# A helical minibinder for a Tenacibaculum sigma factor sensor

The target was a Tenacibaculum protein annotated as a sensor of an ECF-type sigma factor, possibly just one domain of it. The site was mostly helical, with many lysines and arginines surrounding hydrophobic side chains.

Target sequence: MKKTILFLIVTFVVFTTYAQRPDKSKIMRAKKIAFITENLDLSEQEAEKFWPLYNKFDKAKRKLYKQEKEEIRNKIRSAGGLDNVSEDEAKRYLKLFHKIKASHEEIKASFHNDLLVFLSAKKVLKLEILEHRFNKNMIKRFKERRGRNRRNQ

The starting binder was a helical protein of 85 residues: MDDEAIEDFLDRLMDILENPDPGSYEEFKERLDDFKEEVSDDFSEEEIDELEEIVFEELEDPDVMPLEVWLALSSFFQKVRRRRR

Modelled complex:
């Protein structure tokens, strides 16, 4: 019973991710969800509440990342690099960067507060540790994805 | 460009970027500059274009590549191209 419901919740999150982001990062998102699921030890009732909140947080986070990409990174790249960006433009990018970082911390704090209604603080802190651990292993994840693509060709 | 060469490039680049404790910022800069010269000498313009695309399309997540790392990598590829031209 618990494993079946958890599997359905994880499957639902995976399906919504694939439907909304048809790029190469979908596989890495699914691997992240699987990694969190394996290591966070959520009960059935906890998982039913957790994954909708996580998806909402992740969607808000990805919106901020898109803003940084479009308004800072792509602008610097289009200029031909940081050396070609005027001081006034750099001041605007720095101000926006700090605003985006502040917004990210705000949505994370809100997400953690929502989790604390039904999860212990130790489990919420464990989630932060798992997110960090997964992100540090991105090169390993990249190599695994390319190895699979080579075998399929 | 074969996948083994791409993987070796990425391993070496990320080792430089993720191991900032070779002693100092100046040592970090030297390692990156040495690698830049090697890349300029060893890879064609098309291969450098492919590597840049992989880095910035495959590893672009700000959780993995924060802005300061992104700036360093962007500068690295710009300097590699300038040295060849």
């Amino acid at each position: 019973m618990k494993k079946t419901i958890l599997f359905l919740i994880v499957t639902f999150v995976v399906f919504t991710t694939y439907a909304q982001r048809p790029d190469k990062s979908k596989i890495m998102r699914a691997k992240k969800i699987a990694f969190i699921t394996e290591n966070l030890d959520l009960s059935e009732q906890e998982a039913e509440k957790f994954w909708p909140l996580y998806n909402k947080f992740d969607k808000a986070k990805r919106k901020l990342y898109k803003q940084e990409k479009e308004e800072i990174r792509n602008k610097i790249r289009s200029a031909g690099g940081l050396d070609n960006v005027s001081e006034d433009e750099a001041k605007r990018y720095l101000k926006l960067f700090h605003k985006i970082k502040a917004s990210h911390e705000e949505i994370k704090a809100s997400f953690h507060n929502d989790l604390l209604v039904f999860l212990s603080a130790k489990k919420v802190l464990k989630l932060e540790i798992l997110e960090h651990r997964f992100n540090k292993n991105m090169i390993k994840r990249f190599k695994e994805r390319r190895g699979r693509n080579r075998r399929n060709q | 460009m074969d996948d083994e060469a791409i993987e070796d490039f990425l391993d070496r680049l990320m080792d430089i970027l993720e191991n900032p404790d070779p002693g100092s910022y100046e040592e970090f800069k030297e390692r990156l500059d040495d690698f830049k010269e090697e890349v300029s000498d060893d890879f064609s313009e098309e291969e450098i274009d492919e590597l840049e695309e992989i880095v910035f399309e495959e590893l672009e997540d700000p959780d993995v590549m924060p802005l300061e790392v992104w700036l360093a990598l962007s500068s690295f590829f710009q300097k590699v191209r300038r040295r060849r031209r």

All structures and outcomes here were computed, so every statement about binding is a prediction from a modelled interface, not a measurement. Each variant was compared with the parent, the best design up to that point.

## Helices 1 and 3 and the loop before helix 4

Variant 1, E57D+E58R+W70F+Q78N, underperformed the starting design in silico by a wide margin. Its placement was uncertain, so only the old contacts offered clues. Binder E58 had formed salt bridges with target K24 and R145, and binder W70 had rested against target R73, I76 and R77. An arginine facing positive neighbours was a plausible liability, though no change was isolated.

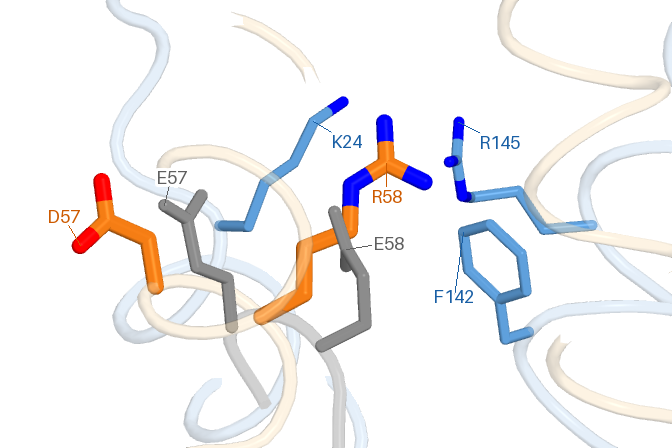
E58R and E57D near target K24, F142 and R145, with old side chains in gray, new ones in orange and target residues in blue. Each close-up shows one of several predicted models, with close polar atoms joined by dashes; some don't hold up in repeat predictions, and the text doesn't count them.

Variant 2, L10F+P66H, was predicted to weaken binding greatly. Binder L10 in helix 1 had lain against target F142, while loop residue P66 only grazed target R73. A bulkier ring may have crowded the first contact, or losing proline may have loosened the loop, but no reliable complex emerged to tell.

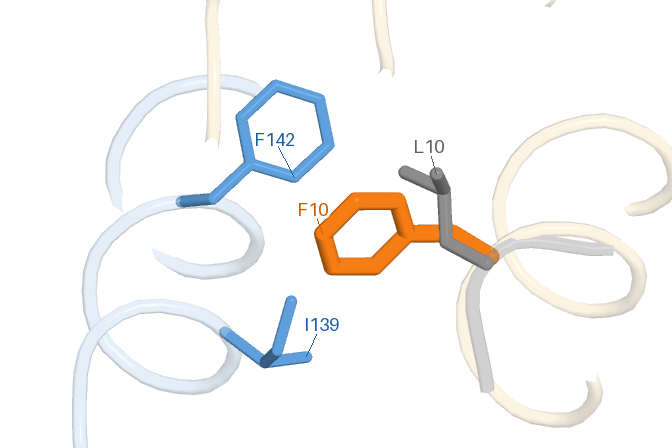
L10F near target I139 and F142, with the variant overlaid on the earlier design's pose.

Variant 3, M14W+P62V+V64W+M65Q, also underperformed badly in silico. Binder M14, P62 and V64 had touched target I139, Y65 and M138, respectively, and the backbone of M65 had hydrogen-bonded to target R73. The tryptophans may have been too large, although the model found no convincing arrangement to inspect.

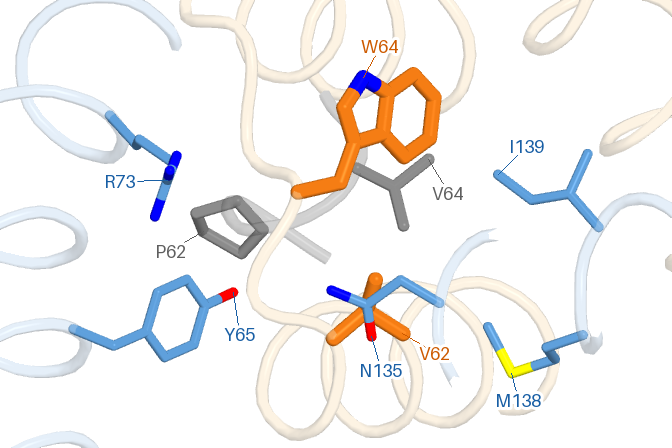
V64W and P62V with target Y65, R73, N135, M138 and I139.

For variant 4, D3Q+L59Y+D63S, the prediction was weaker binding, again without a dependable placement. Binder D3 had paired with target R146, and loop residue D63 with target K32 and K61; neutral replacements could not form those salt bridges. Tyrosine also added bulk where binder L59 had met target I139 and F142.

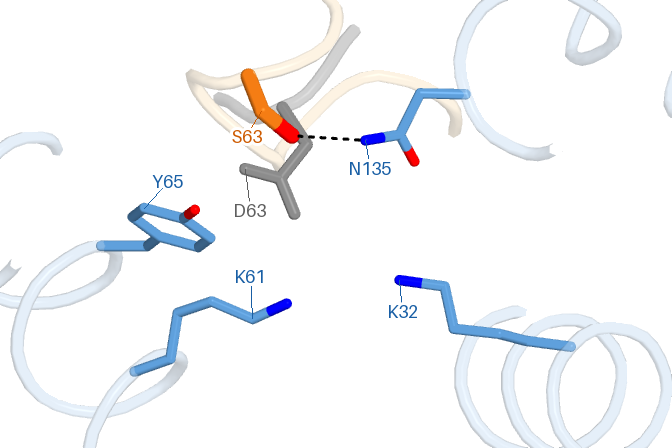
D63S with target K32, K61, Y65 and N135.

Variant 5, L10H+E57K+P62I+L67I, heavily underperformed in silico. It made binder position 10 more polar beside target F142, reversed a charge near target K24, removed a loop proline and reshaped the side chain facing target I72 and F97. With the docking unresolved, any of these could have mattered.

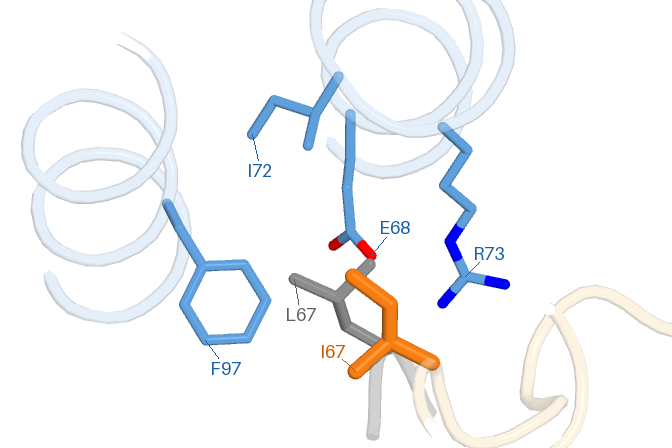
L67I with target E68, I72, R73 and F97.

Variant 6, E52Q+E60D, was predicted to strengthen binding and became the parent. Binder E60 had offered only a backbone hydrogen bond to target R73. The shorter D60 lay against target Y65, hydrogen-bonded to it and formed a salt bridge with target K69. As the binder shifted, its D63 left Y65, while its D15 and E18 paired with target K143. Position 52 made no lasting contact before or after, so D60 seemed the likelier contributor.

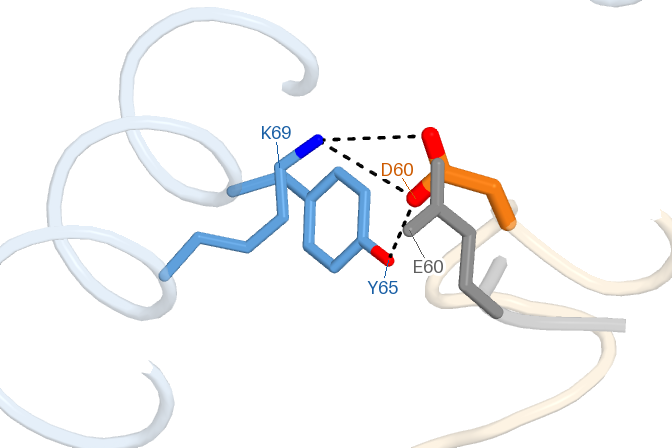
E60D with target Y65 and K69.

## Helix 4 and the contacts across the site

Variant 7, D11S+S74F, left predicted binding essentially unchanged, and the parent was kept. Unlike the serine it replaced, binder F74 in helix 4 reached target R77 and G81. However, S11 lacked the salt bridge that D11 had made with target R150, and a shift drew binder M14 and D15 away from target K143. Gains and losses may have cancelled.

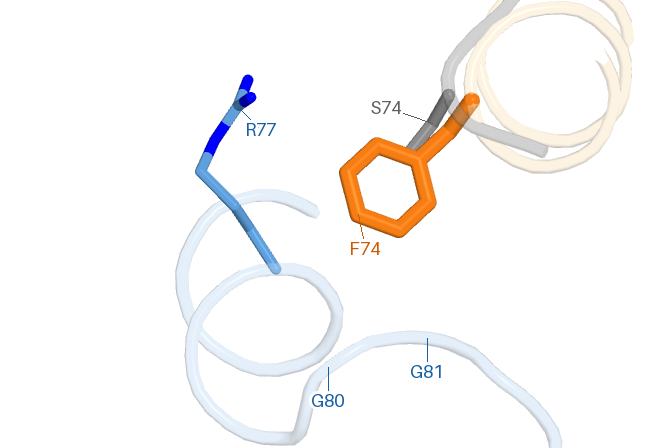
S74F with target R77, G80 and G81.

Variant 8, D60E+V64T+Q78F, underperformed the parent in silico. Binder E60 kept the hydrogen bond to target Y65 but exchanged target K69 for R73 and R77. Binder V64 had touched target N135, M138 and I139, whereas the more polar T64 retained only N135. Binder F78 lay against target G80 in place of glutamine's hydrogen bond. The shifted complex thus had new salt bridges but poorer hydrophobic contact at position 64, a possible reason for the decline.

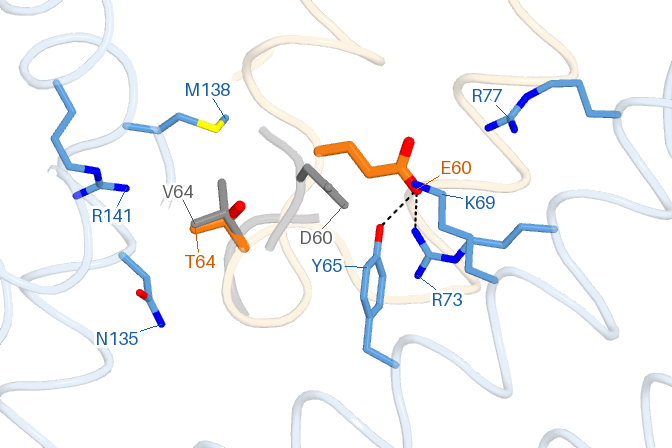
D60E and V64T with target Y65, K69, R73, R77, N135, M138 and R141.

Weaker binding was also predicted for variant 9, E7R+E18N+L67V+Q78S. Binder positions 7 and 18 lost their salt bridges to target R146 and K143, and position 78 lost its bond to target G80. Binder V67 still reached target I72 and F97 and added E68 and R73, but the shift brought binder E68 close to target E68. Lost charge pairs and this repulsion may have outweighed the added contact.

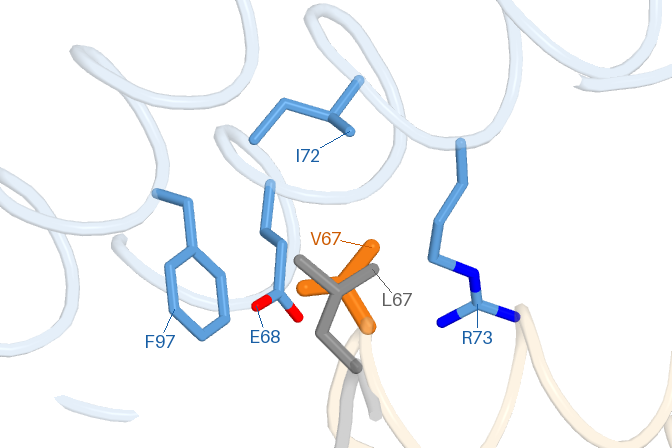
L67V with target E68, I72, R73 and F97.

Variant 10, M14A+E18I+P20A+V64I, outperformed in silico and was carried forward. Binder I64, slightly larger than valine, kept target N135, M138 and I139 and also reached M28. Binder I18 gave up a salt bridge but lay against target I139 and K140, with a backbone hydrogen bond to K136. Binder A14 retained only target K143, and A20 made no persistent contact. The isoleucines may have suited the nonpolar surface around I139, though their effects were not separated from the others.

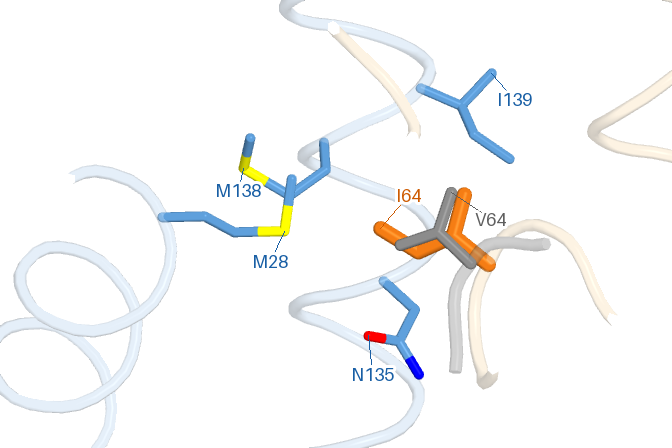
V64I with target M28, N135, M138 and I139.

Variant 11, D11N+D63E+P66N, was predicted to weaken binding sharply. Binder position 11 still touched target K143, and position 66 remained peripheral. The longer binder E63 kept the salt bridge to target K61 but approached the negative target E131. Binder I64 also lost target N135, and M65 its backbone bond to target R73, suggesting a disturbed loop.

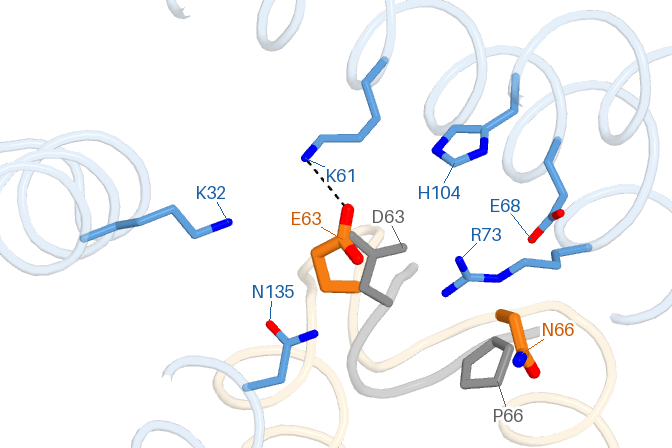
D63E and P66N with target K32, K61, E68, R73, H104 and N135.

Variant 12, E58A+L67T, underperformed severely in silico and docked differently. Binder A58 lost glutamate's salt bridges to target K24 and R145 and its contact with F142. Binder T67 hydrogen-bonded to target E68 but abandoned I72 and F97. Either loss could have dislodged the binder.

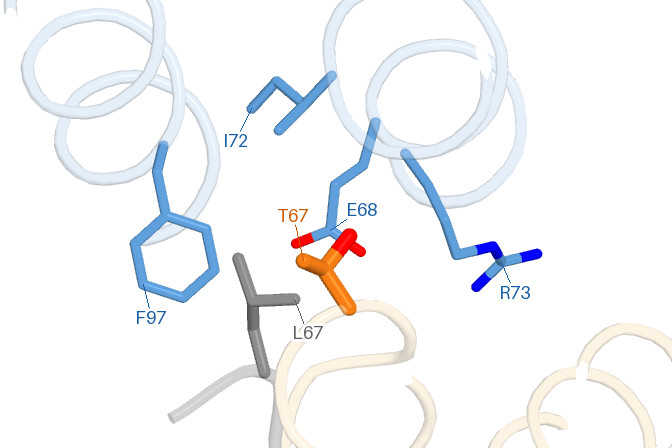
L67T with target E68, I72, R73 and F97.

With variant 13, D11S+L67F+S74F, the prediction was stronger binding, and it replaced the parent. Binder F67 kept leucine's contacts with target I72 and F97 and extended to E68, R73 and I76. Binder F74 again met target R77 and G81, S11 merely brushed target K143, and D63 regained a salt bridge with target K32. Since D11S+S74F had been neutral earlier, the broad nonpolar ring of F67 was the likeliest contributor, although that comparison involved a different parent.

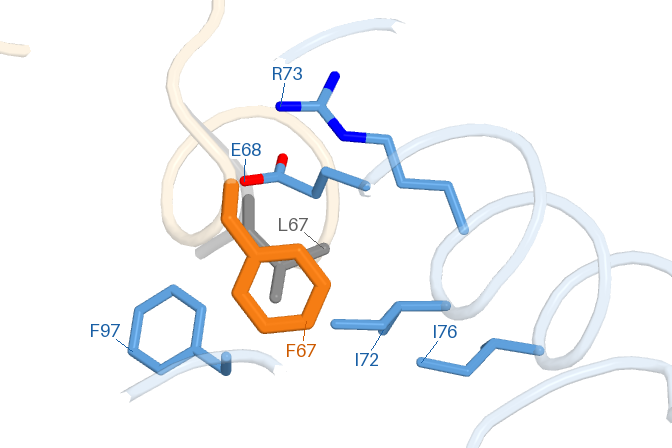
L67F with target E68, I72, R73, I76 and F97.

Variant 14, E7D+A14G+F67Y, was predicted to weaken binding substantially. The binder moved, and its positions 7, 14 and 67 lost all stable contact, including with target R146, F142 and F97, respectively. Glycine may have destabilized helix 1, and tyrosine's hydroxyl may have been costly to bury, but the contacts could not distinguish these explanations.

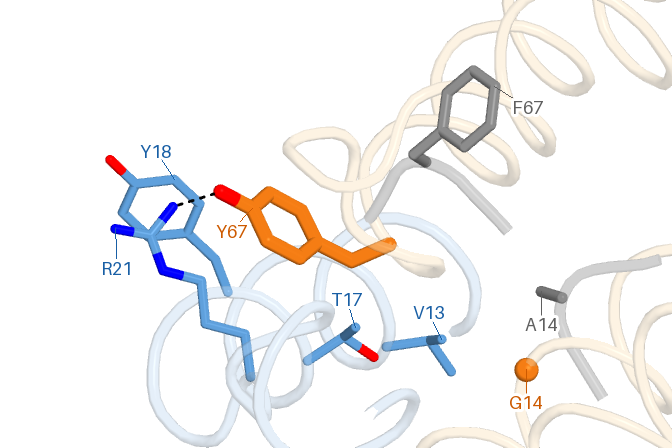
F67Y and A14G with target V13, T17, Y18 and R21, the old binder overlaid on the new pose.

Variant 15, F9L+W70M, greatly underperformed in silico. Binder W70 had covered target R73 and I76; in the shifted complex, M70 touched target Y65 instead. Tryptophan's flat face probably suited that surface better. Binder position 9 stayed off the target, but shrinking it might have altered the binder's own packing.

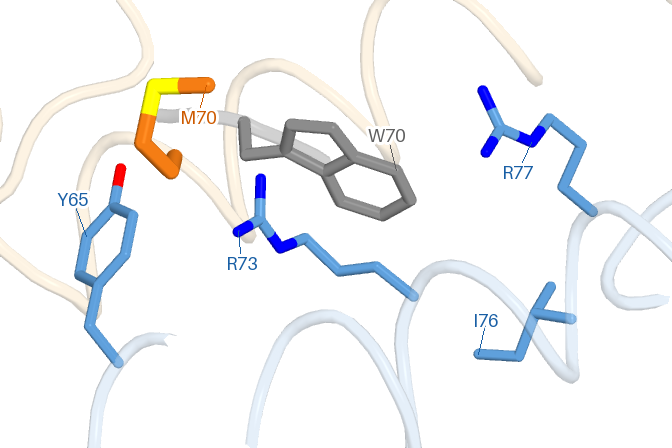
W70M with target Y65, R73, I76 and R77.

Variant 16, N19E+S24N+F56Y+Q78H, outperformed the parent in silico and was retained. None of the new side chains held a stable target contact, and binder position 78 lost its bond to target G80. Elsewhere, binder A20 gained a backbone hydrogen bond to target K136, binder E68 paired with target K101, and binder W70 reached target R77. The benefit seemed indirect, and the contacts did not reveal its source.

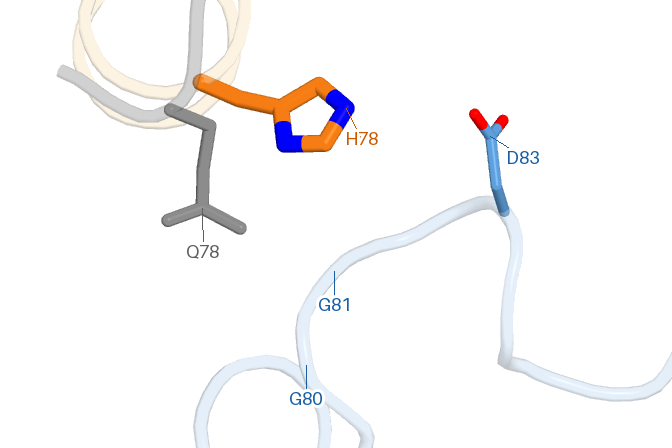
Q78H with target G80, G81 and D83.

## The whole interface

Variant 16 was the best design overall, with a confidently modelled interface and much stronger predicted binding than the start. It combined the changes from variants 6, 10, 13 and 16.

Final sequence: MDDEAIEDFLSRLADILIEADPGNYEEFKERLDDFKEEVSDDFSEEEIDELQEIVYEELDDPDIMPFEVWLALFSFFHKVRRRRR

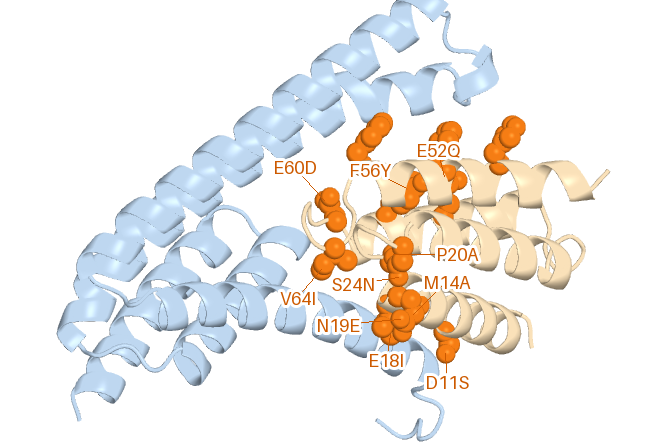
The final complex, with the target in pale blue, the binder in pale orange and side chains differing from the start as orange spheres.

The predictions favored covering two hydrophobic regions of the target. Around target M28, M138, I139 and F142, the binder used mostly aliphatic side chains: L10, A14, L17, I18, I54, L59 and I64. Along target I72, R73, I76, R77 and F97, it used the aromatic F67, W70 and F74.

Around these regions, the predictions favored acidic binder residues facing basic target ones: E7 with R146, D15 with K143, E58 with R145 and R146, D60 with K69, D63 with K32 and K61, and E68 with K101. Reach appeared to matter as well as charge, with the short aspartate preferred at binder positions 60 and 63.

The binder changes to avoid, according to the predictions, were removing the acid at 58, placing polar groups at 64 or 67, shrinking W70, replacing the loop prolines, and pushing acids toward target E68 or E131. Because changes always came in groups, these remained inferences about individual positions.